Client: A cysteine on a loop marks this site on the target, a bacterial NIF system FeS cluster assembly NifU N-terminal domain-containing protein.

The target's sequence is: MYNDLITFYSKTPPNKGVLKDYTVKHYEDNSVCGDDLEVYLKIEDNKVTDFSFQGDTAIITTACASIFGENIIGMSLEEILEKDYDYIESLIGMPVSSRRRNAAVLGLLTTINAIHKYLNDGKILDFDDLIN

My starting 75-residue minibinder is: NKKEYYEKQYNALKKIADEVKEKQDAAELAAFEAEDNGDEEAEEYYDKKELELWKISRVLRRKMKILLILIEKEQ

Predicted starting complex, target first:
Amino acid sequence: MYNDLITFYSKTPPNKGVLKDYTVKHYEDNSVCGDDLEVYLKIEDNKVTDFSFQGDTAIITTACASIFGENIIGMSLEEILEKDYDYIESLIGMPVSSRRRNAAVLGLLTTINAIHKYLNDGKILDFDDLIN
Amino acid sequence: NKKEYYEKQYNALKKIADEVKEKQDAAELAAFEAEDNGDEEAEEYYDKKELELWKISRVLRRKMKILLILIEKEQ
């Protein structure tokens, strides 16, 4: 399983770091896999215009978060809120085993909950909302 | 002097945590390779090994966070 996309983004995630001019940031952990992740979003005109993340995370977590973050630039908040595991799978071009699906969606979950925090709408999703 | 003690402990734990991370990554890659080869027994073995290494990593990261707090208080 040496998908070149996953290998590149896990080793050299171009959007890993701190975004000093962020609009909202949010932290999640994955109690199943132990990864944790902080996401920084810049939001302008109801769209994500910049994304970064930080964390010491597994290969699949890092790659999926990085790829996801690049692919949502310019996307509306409402569209992002509709994404789930199937979107992550489509981006990476391969299925993820059931044990690793929490890791695969951690970046998405953190971003969705960051958006809910920004909207102050009282919603918080968990992994089960995104995978099934 | 307390600060120096905590810094030494932090550095020692970081070294171990880095080594655990390398082994965890290797186990993740081995599980992916086993899946590609259709080797269910090897895949289960490496998935379990990765999970066990993650549990160790979590304990180490928690201890490191506590040490950073203690180091900060000794300024």
């Amino acid at each position: 399983m040496y998908n070149d996309l996953i290998t590149f983004y896990s080793k050299t995630p171009p959007n890993k770091g701190v975004l000093k001019d962020y609009t909202v940031k949010h932290y999640e952990d994955n109690s199943v896999c132990g990864d944790d992740l902080e996401v920084y979003l810049k939001i302008e005109d109801n769209k994500v215009t910049d994304f970064s993340f930080q964390g010491d995370t597994a290969i699949i977590t890092t790659a999926c978060a990085s790829i996801f973050g690049e692919n949502i630039i310019g996307m509306s908040l409402e569209e992002i809120l509709e994404k789930d595991y199937d979107y992550i799978e489509s981006l990476i071009g391969m299925p993820v085993s059931s044990r690793r699906r929490n890791a695969a969606v951690l970046g998405l979950l953190t971003t969705i909950n960051a958006i809910h925090k920004y909207l102050n709408d009282g919603k918080i999703l968990d992994f089960d909302d995104l995978i099934n | 002097n307390k600060k120096e003690y905590y810094e030494k402990q932090y550095n020692a734990l970081k070294k171990i945590a880095d080594e655990v991370k390398e082994k965890q990554d290797a186990a993740e890659l081995a599980a992916f390779e086993a899946e590609d080869n259709g080797d269910e027994e090897a895949e289960e073995y490496y998935d379990k090994k990765e999970l066990e290494l993650w549990k160790i990593s979590r304990v180490l990261r928690r201890k490191m966070k506590i040490l950073l707090i203690l180091i900060e208080k000794e300024q």

Consultant: All structures and outcomes here come from computation, not experiment. Mutations are always in the binder, and each step is compared with the current lead, initially your starting design.

Client: What does E28I do? On the first helix, Glu28 hydrogen-bonds to the backbone of target Ile59 and Ile60 and pairs with Arg100.

Consultant: Predicted binding is about the same. Ile28 rests against target Ile60 and the binder sits differently, so hydrophobic contact may offset the lost polar bonds.

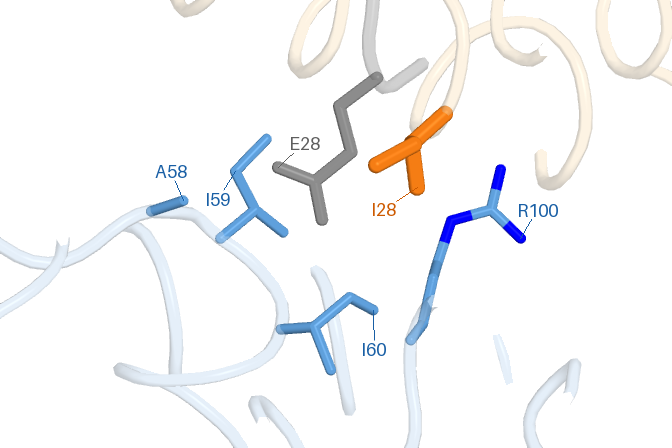
E28I, with the old side chain gray, the new one orange, and target residues including Ile59, Ile60 and Arg100 blue. In every panel, a dashed line is a polar contact in that particular model; the text counts only contacts that most of the models share.

Client: And F32W with L60I? Phe32 touches target Met1, while binder Leu60, on the second helix, has no lasting contact.

Consultant: Affinity is expected to hold level. Trp32 also reaches target Tyr2, Met94 and Arg100, to no evident benefit, and binder Ile60 finds no steady partner.

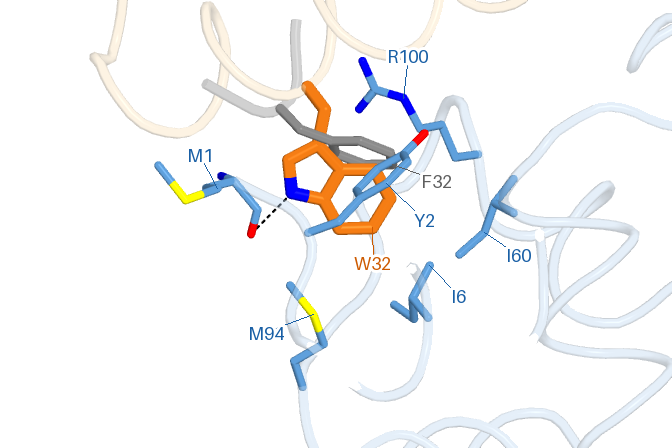
F32W beside target Met1, Tyr2, Met94 and Arg100.

Client: What about K21A? First-helix Lys21 hydrogen-bonds to the backbone of target Thr57.

Consultant: The modelled interaction gets weaker, and the binder cannot be placed reliably. Alanine's side chain cannot make that bond, which may help position the helix.

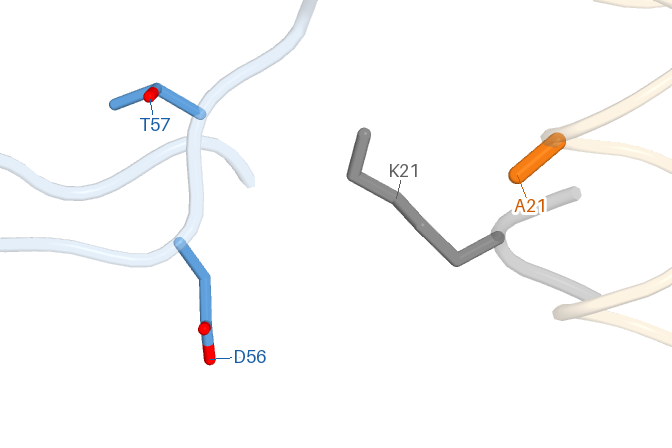
K21A near target Asp56 and Thr57.

Client: Second-helix Asp47 forms salt bridges with target Arg99 and Arg100. How does D47W fare?

Consultant: It is a predicted loss, with no dependable binding arrangement. Perhaps the bulky ring fits too poorly to repay the lost charge pairing.

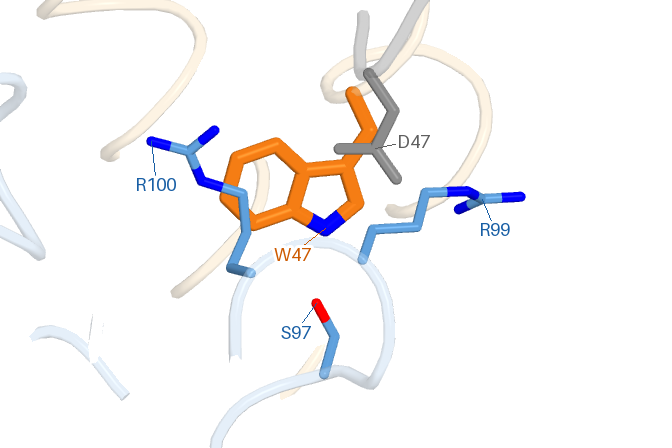
D47W near target Arg99 and Arg100.

Client: And D25M? First-helix Asp25 lies against target Ile59.

Consultant: That is expected to reduce affinity. The placement becomes uncertain, and the contacts don't explain why methionine fares worse beside a hydrophobic residue.

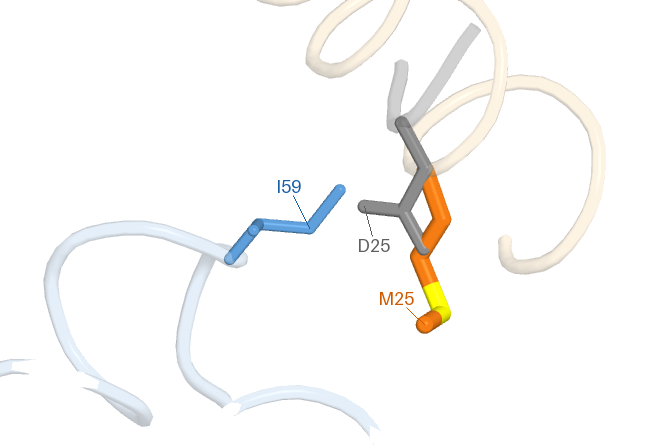
D25M beside target Ile59.

Client: What about D47F, again replacing the aspartate that pairs with both target arginines?

Consultant: Predicted binding is far stronger, and this becomes the current lead. Phe47 lies against target Arg99, which gains a salt bridge from binder Glu44. Aromatic rings can stack on arginine's flat, charged group, and phenylalanine probably fits where the larger tryptophan does not.

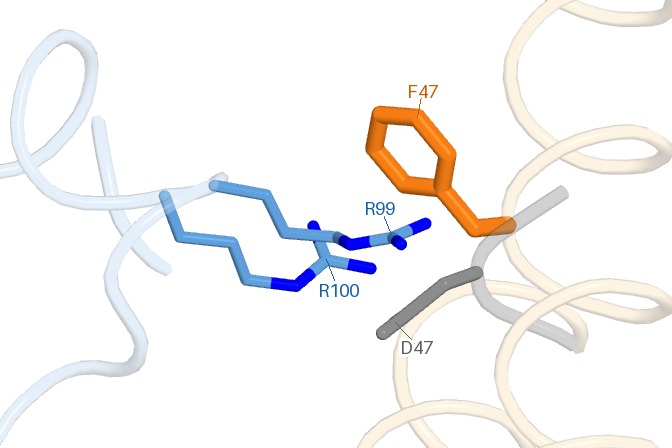
D47F beside target Arg99 and Arg100.

Client: First-helix Glu35 only grazes target Ser97. What does E35D do?

Consultant: It leaves predicted affinity essentially unchanged. Asp35 skims the same serine, so this contact probably contributes little.

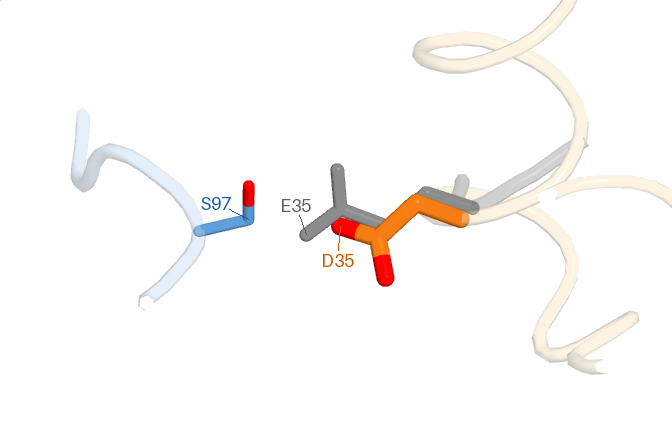
E35D near target Ser97.

Client: And K21E, at the lysine bonded to target Thr57?

Consultant: The design is predicted to bind far more weakly, with no trustworthy placement. Glutamate probably loses the backbone bond, as alanine would, and also repels nearby target Asp56.

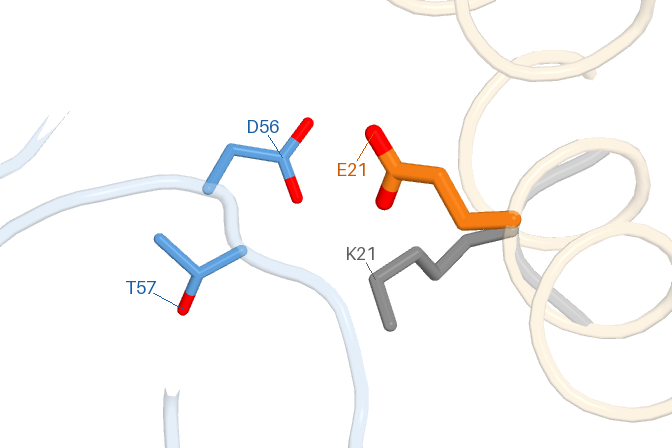
K21E laid onto the earlier design's pose, near target Asp56 and Thr57.

Client: How about F32W alone? Phe32 now touches target Met1, Tyr2 and Met94.

Consultant: The modelled interaction is about as strong as before. Trp32 hydrogen-bonds to target Tyr2 and contacts Ile60, Met94 and Arg100 but leaves Met1. Extra bulk again seems to buy nothing.

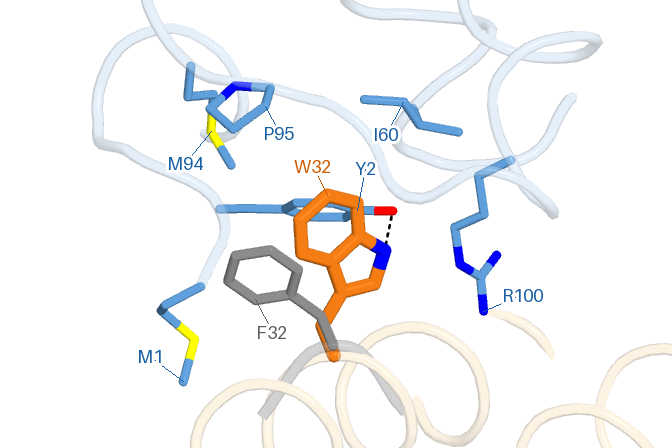
F32W among target Met1, Tyr2, Ile60, Met94 and Arg100.

Client: What about E28I with E50I? Glu28 and second-helix Glu50 both pair with target Arg100, and Glu28 also bonds to Tyr2, Ile59 and Ile60.

Consultant: Together they bring a large predicted loss, and no reliable complex emerges. Stripping Arg100 of both acidic partners is a plausible cause. E28I alone is neutral in the starting design, but that still has Asp47, so neither mutation can be singled out.

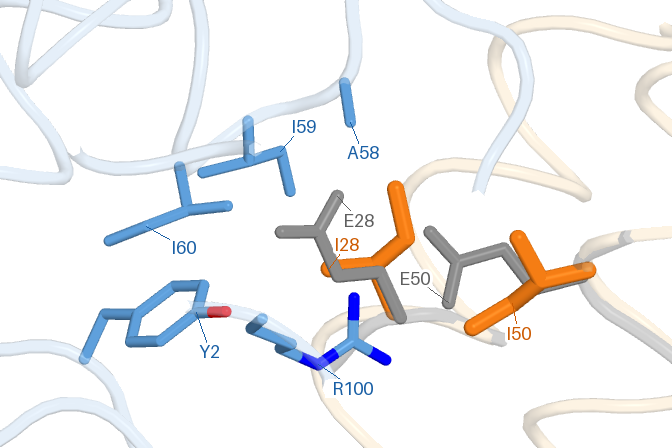
E28I and E50I laid onto the earlier design's pose, near target Tyr2, Ile59, Ile60 and Arg100.

Client: And F32V, replacing the ring against target Met1, Tyr2 and Met94?

Consultant: It is expected to enhance affinity and joins the current lead. Val32 touches target Met1, Tyr2 and Arg100. Since tryptophan adds nothing, a compact hydrophobic group may simply settle here more easily.

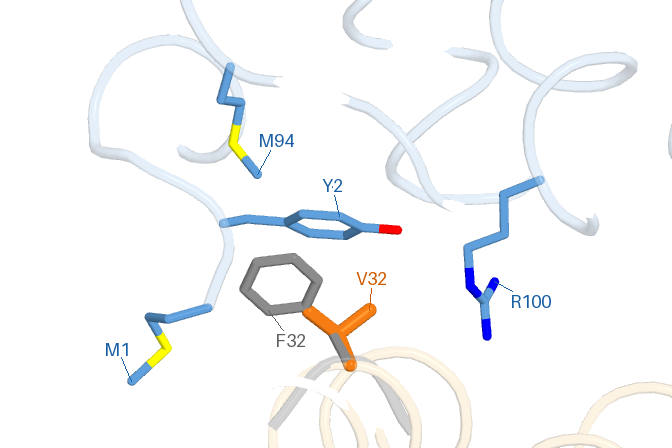
F32V beside target Met1, Tyr2, Met94 and Arg100.

Client: Phe47 rests on target Arg99. What happens with F47D?

Consultant: Predicted binding is weaker. Asp47 regains its salt bridges to both arginines, and binder Arg61 pairs with target Asp36, yet the ring's packing is apparently worth more.

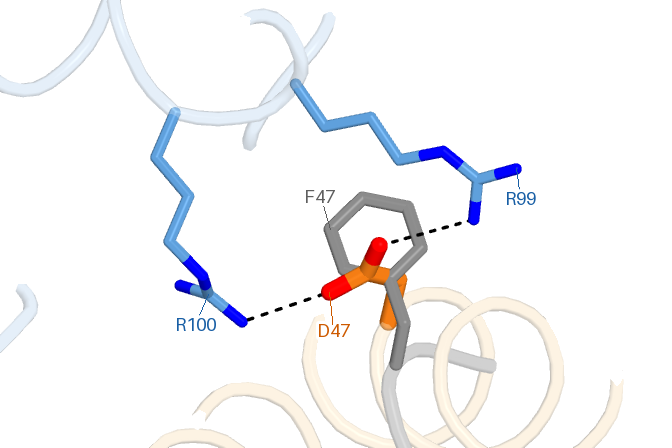
F47D beside target Arg99 and Arg100.

Client: What about D25E with E44D? Asp25 touches target Ile59, and second-helix Glu44 pairs with Arg99.

Consultant: This design is predicted to bind more tightly and becomes the current lead. Both new residues keep those partners. Binder Lys21 gains a salt bridge to target Asp56, and binder Trp54 gains contact with Asp56 and Thr57 while losing its bond to Gly34's backbone. Binder Val32 and Glu43 stop packing against target Arg100 and Arg99, respectively. The altered lengths may reseat the helices, though neither mutation can be credited alone.

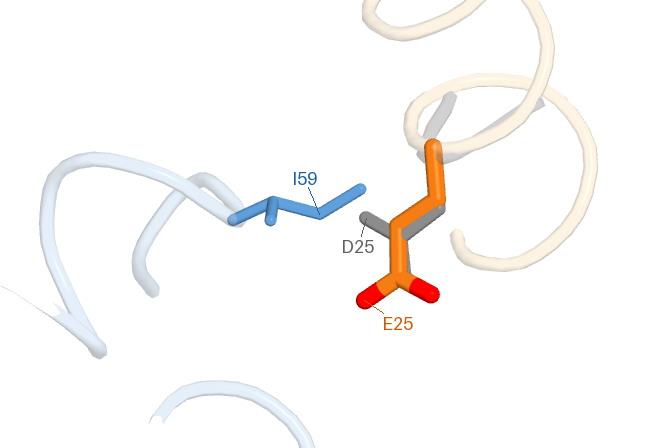
D25E beside target Ile59.

Client: And W54F? Second-helix Trp54 covers target Gly34, Asp35, Asp56, Thr57 and Ala58.

Consultant: No real change in affinity is expected. Phe54 covers the same patch plus target Cys33, and binder Arg58 bonds to Gly34's backbone. Either aromatic ring seems adequate.

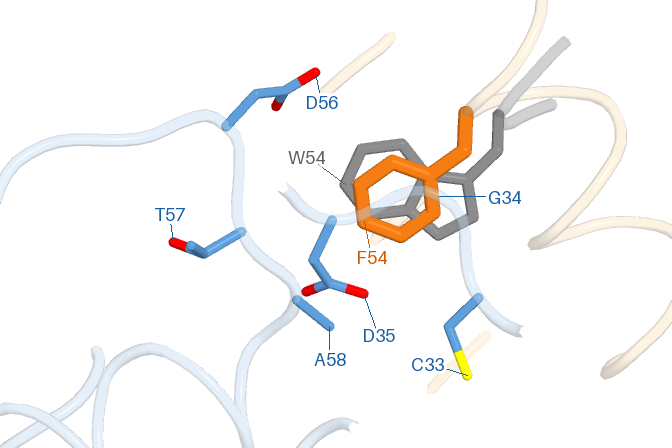
W54F against target Cys33, Gly34, Asp35, Asp56, Thr57 and Ala58.

Client: What if K21Q accompanies W54F on that patch? Lys21 now engages target Asp56 as well as Thr57.

Consultant: The modelled interaction gets weaker. Gln21 keeps the backbone bond but lacks the salt bridge, Phe54 touches only target Gly34 and Asp35, and binder Ser57 loses its bond to Asp56. Because W54F alone is neutral, the missing positive charge is the likely cause, though the mutations may interact.

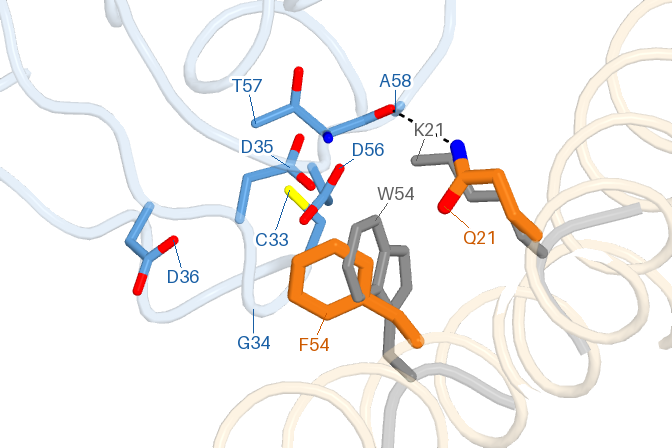
K21Q and W54F near target Gly34, Asp35, Asp56 and Thr57.

Client: How about E50M, where Glu50 pairs with target Arg100?

Consultant: That is expected to reduce affinity sharply. Met50 merely brushes target Cys33, and Arg100 also loses its salt bridge with binder Glu28 and its contact with Phe47. Despite new contacts elsewhere, the network around that arginine appears to depend on Glu50.

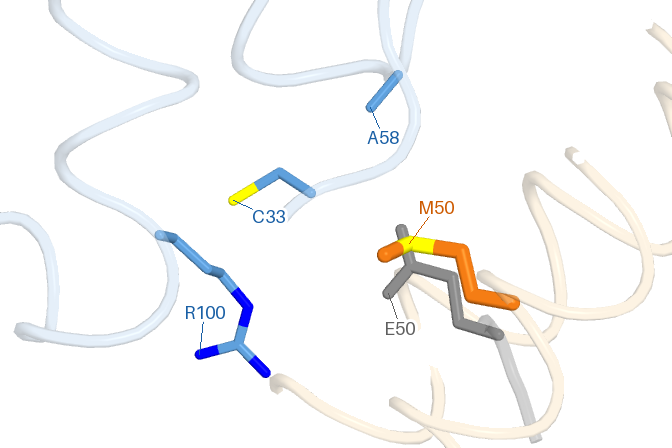
E50M near target Cys33 and Arg100.

Client: And L51K? Second-helix Leu51 sits against target Cys33.

Consultant: Predicted binding stays about level. Lys51 only grazes target Val32, while binder Arg58 bonds to Gly34's backbone. The leucine's contact seems dispensable or compensated.

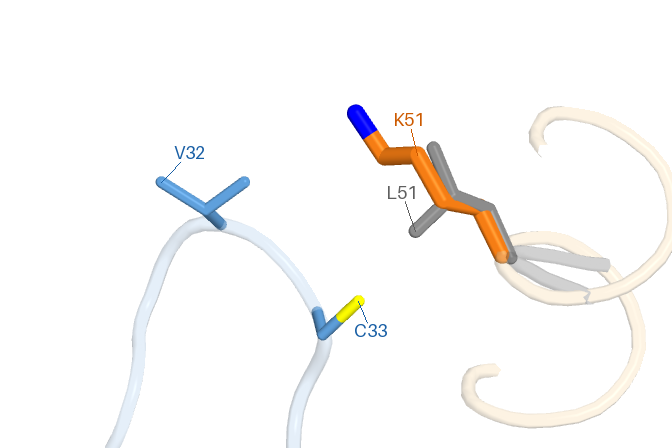
L51K near target Val32 and Cys33.

Client: Which design is best overall?

Consultant: The one carrying D25E, F32V, E44D and D47F, which is predicted to bind far more tightly than the start, with a confidently modelled interface.

Its sequence is: NKKEYYEKQYNALKKIADEVKEKQEAAELAAVEAEDNGDEEAEDYYFKKELELWKISRVLRRKMKILLILIEKEQ

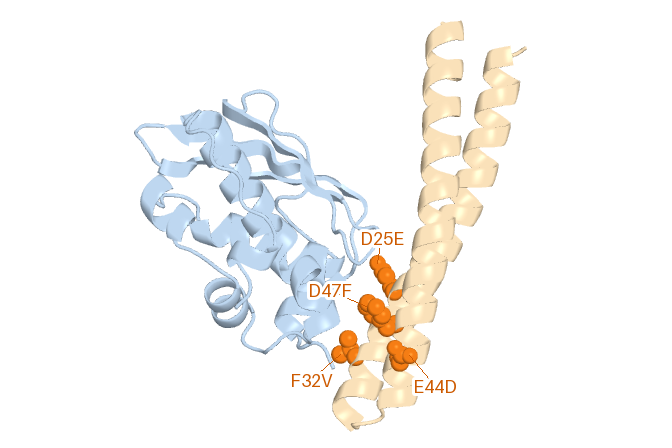
The final complex, with the target pale blue, the binder pale orange and the side chains that differ from the start as orange spheres.

Client: So what does this target want from a binder?

Consultant: The predictions favor a phenyl ring amid acidic side chains at target Arg99 and Arg100. Binder Phe47 lies against both, Glu43 and Asp44 pair with Arg99, and Glu28 and Glu50 pair with Arg100, with Glu28 also bonding to the backbone of target Ile59 and Ile60. Across the site, they favor positively charged Lys21 facing target Asp56 and Thr57, and an aromatic ring at binder position 54. Compact Val32 suits target Met1 and Tyr2, and an acidic residue at binder position 25 is preferred to methionine beside Ile59.

They argue against removing or reversing the charge at binder position 21, making 50 hydrophobic, or placing tryptophan or aspartate at 47. Extra bulk at 32 brings no predicted gain, while 35 and 51 tolerate the mutations tried.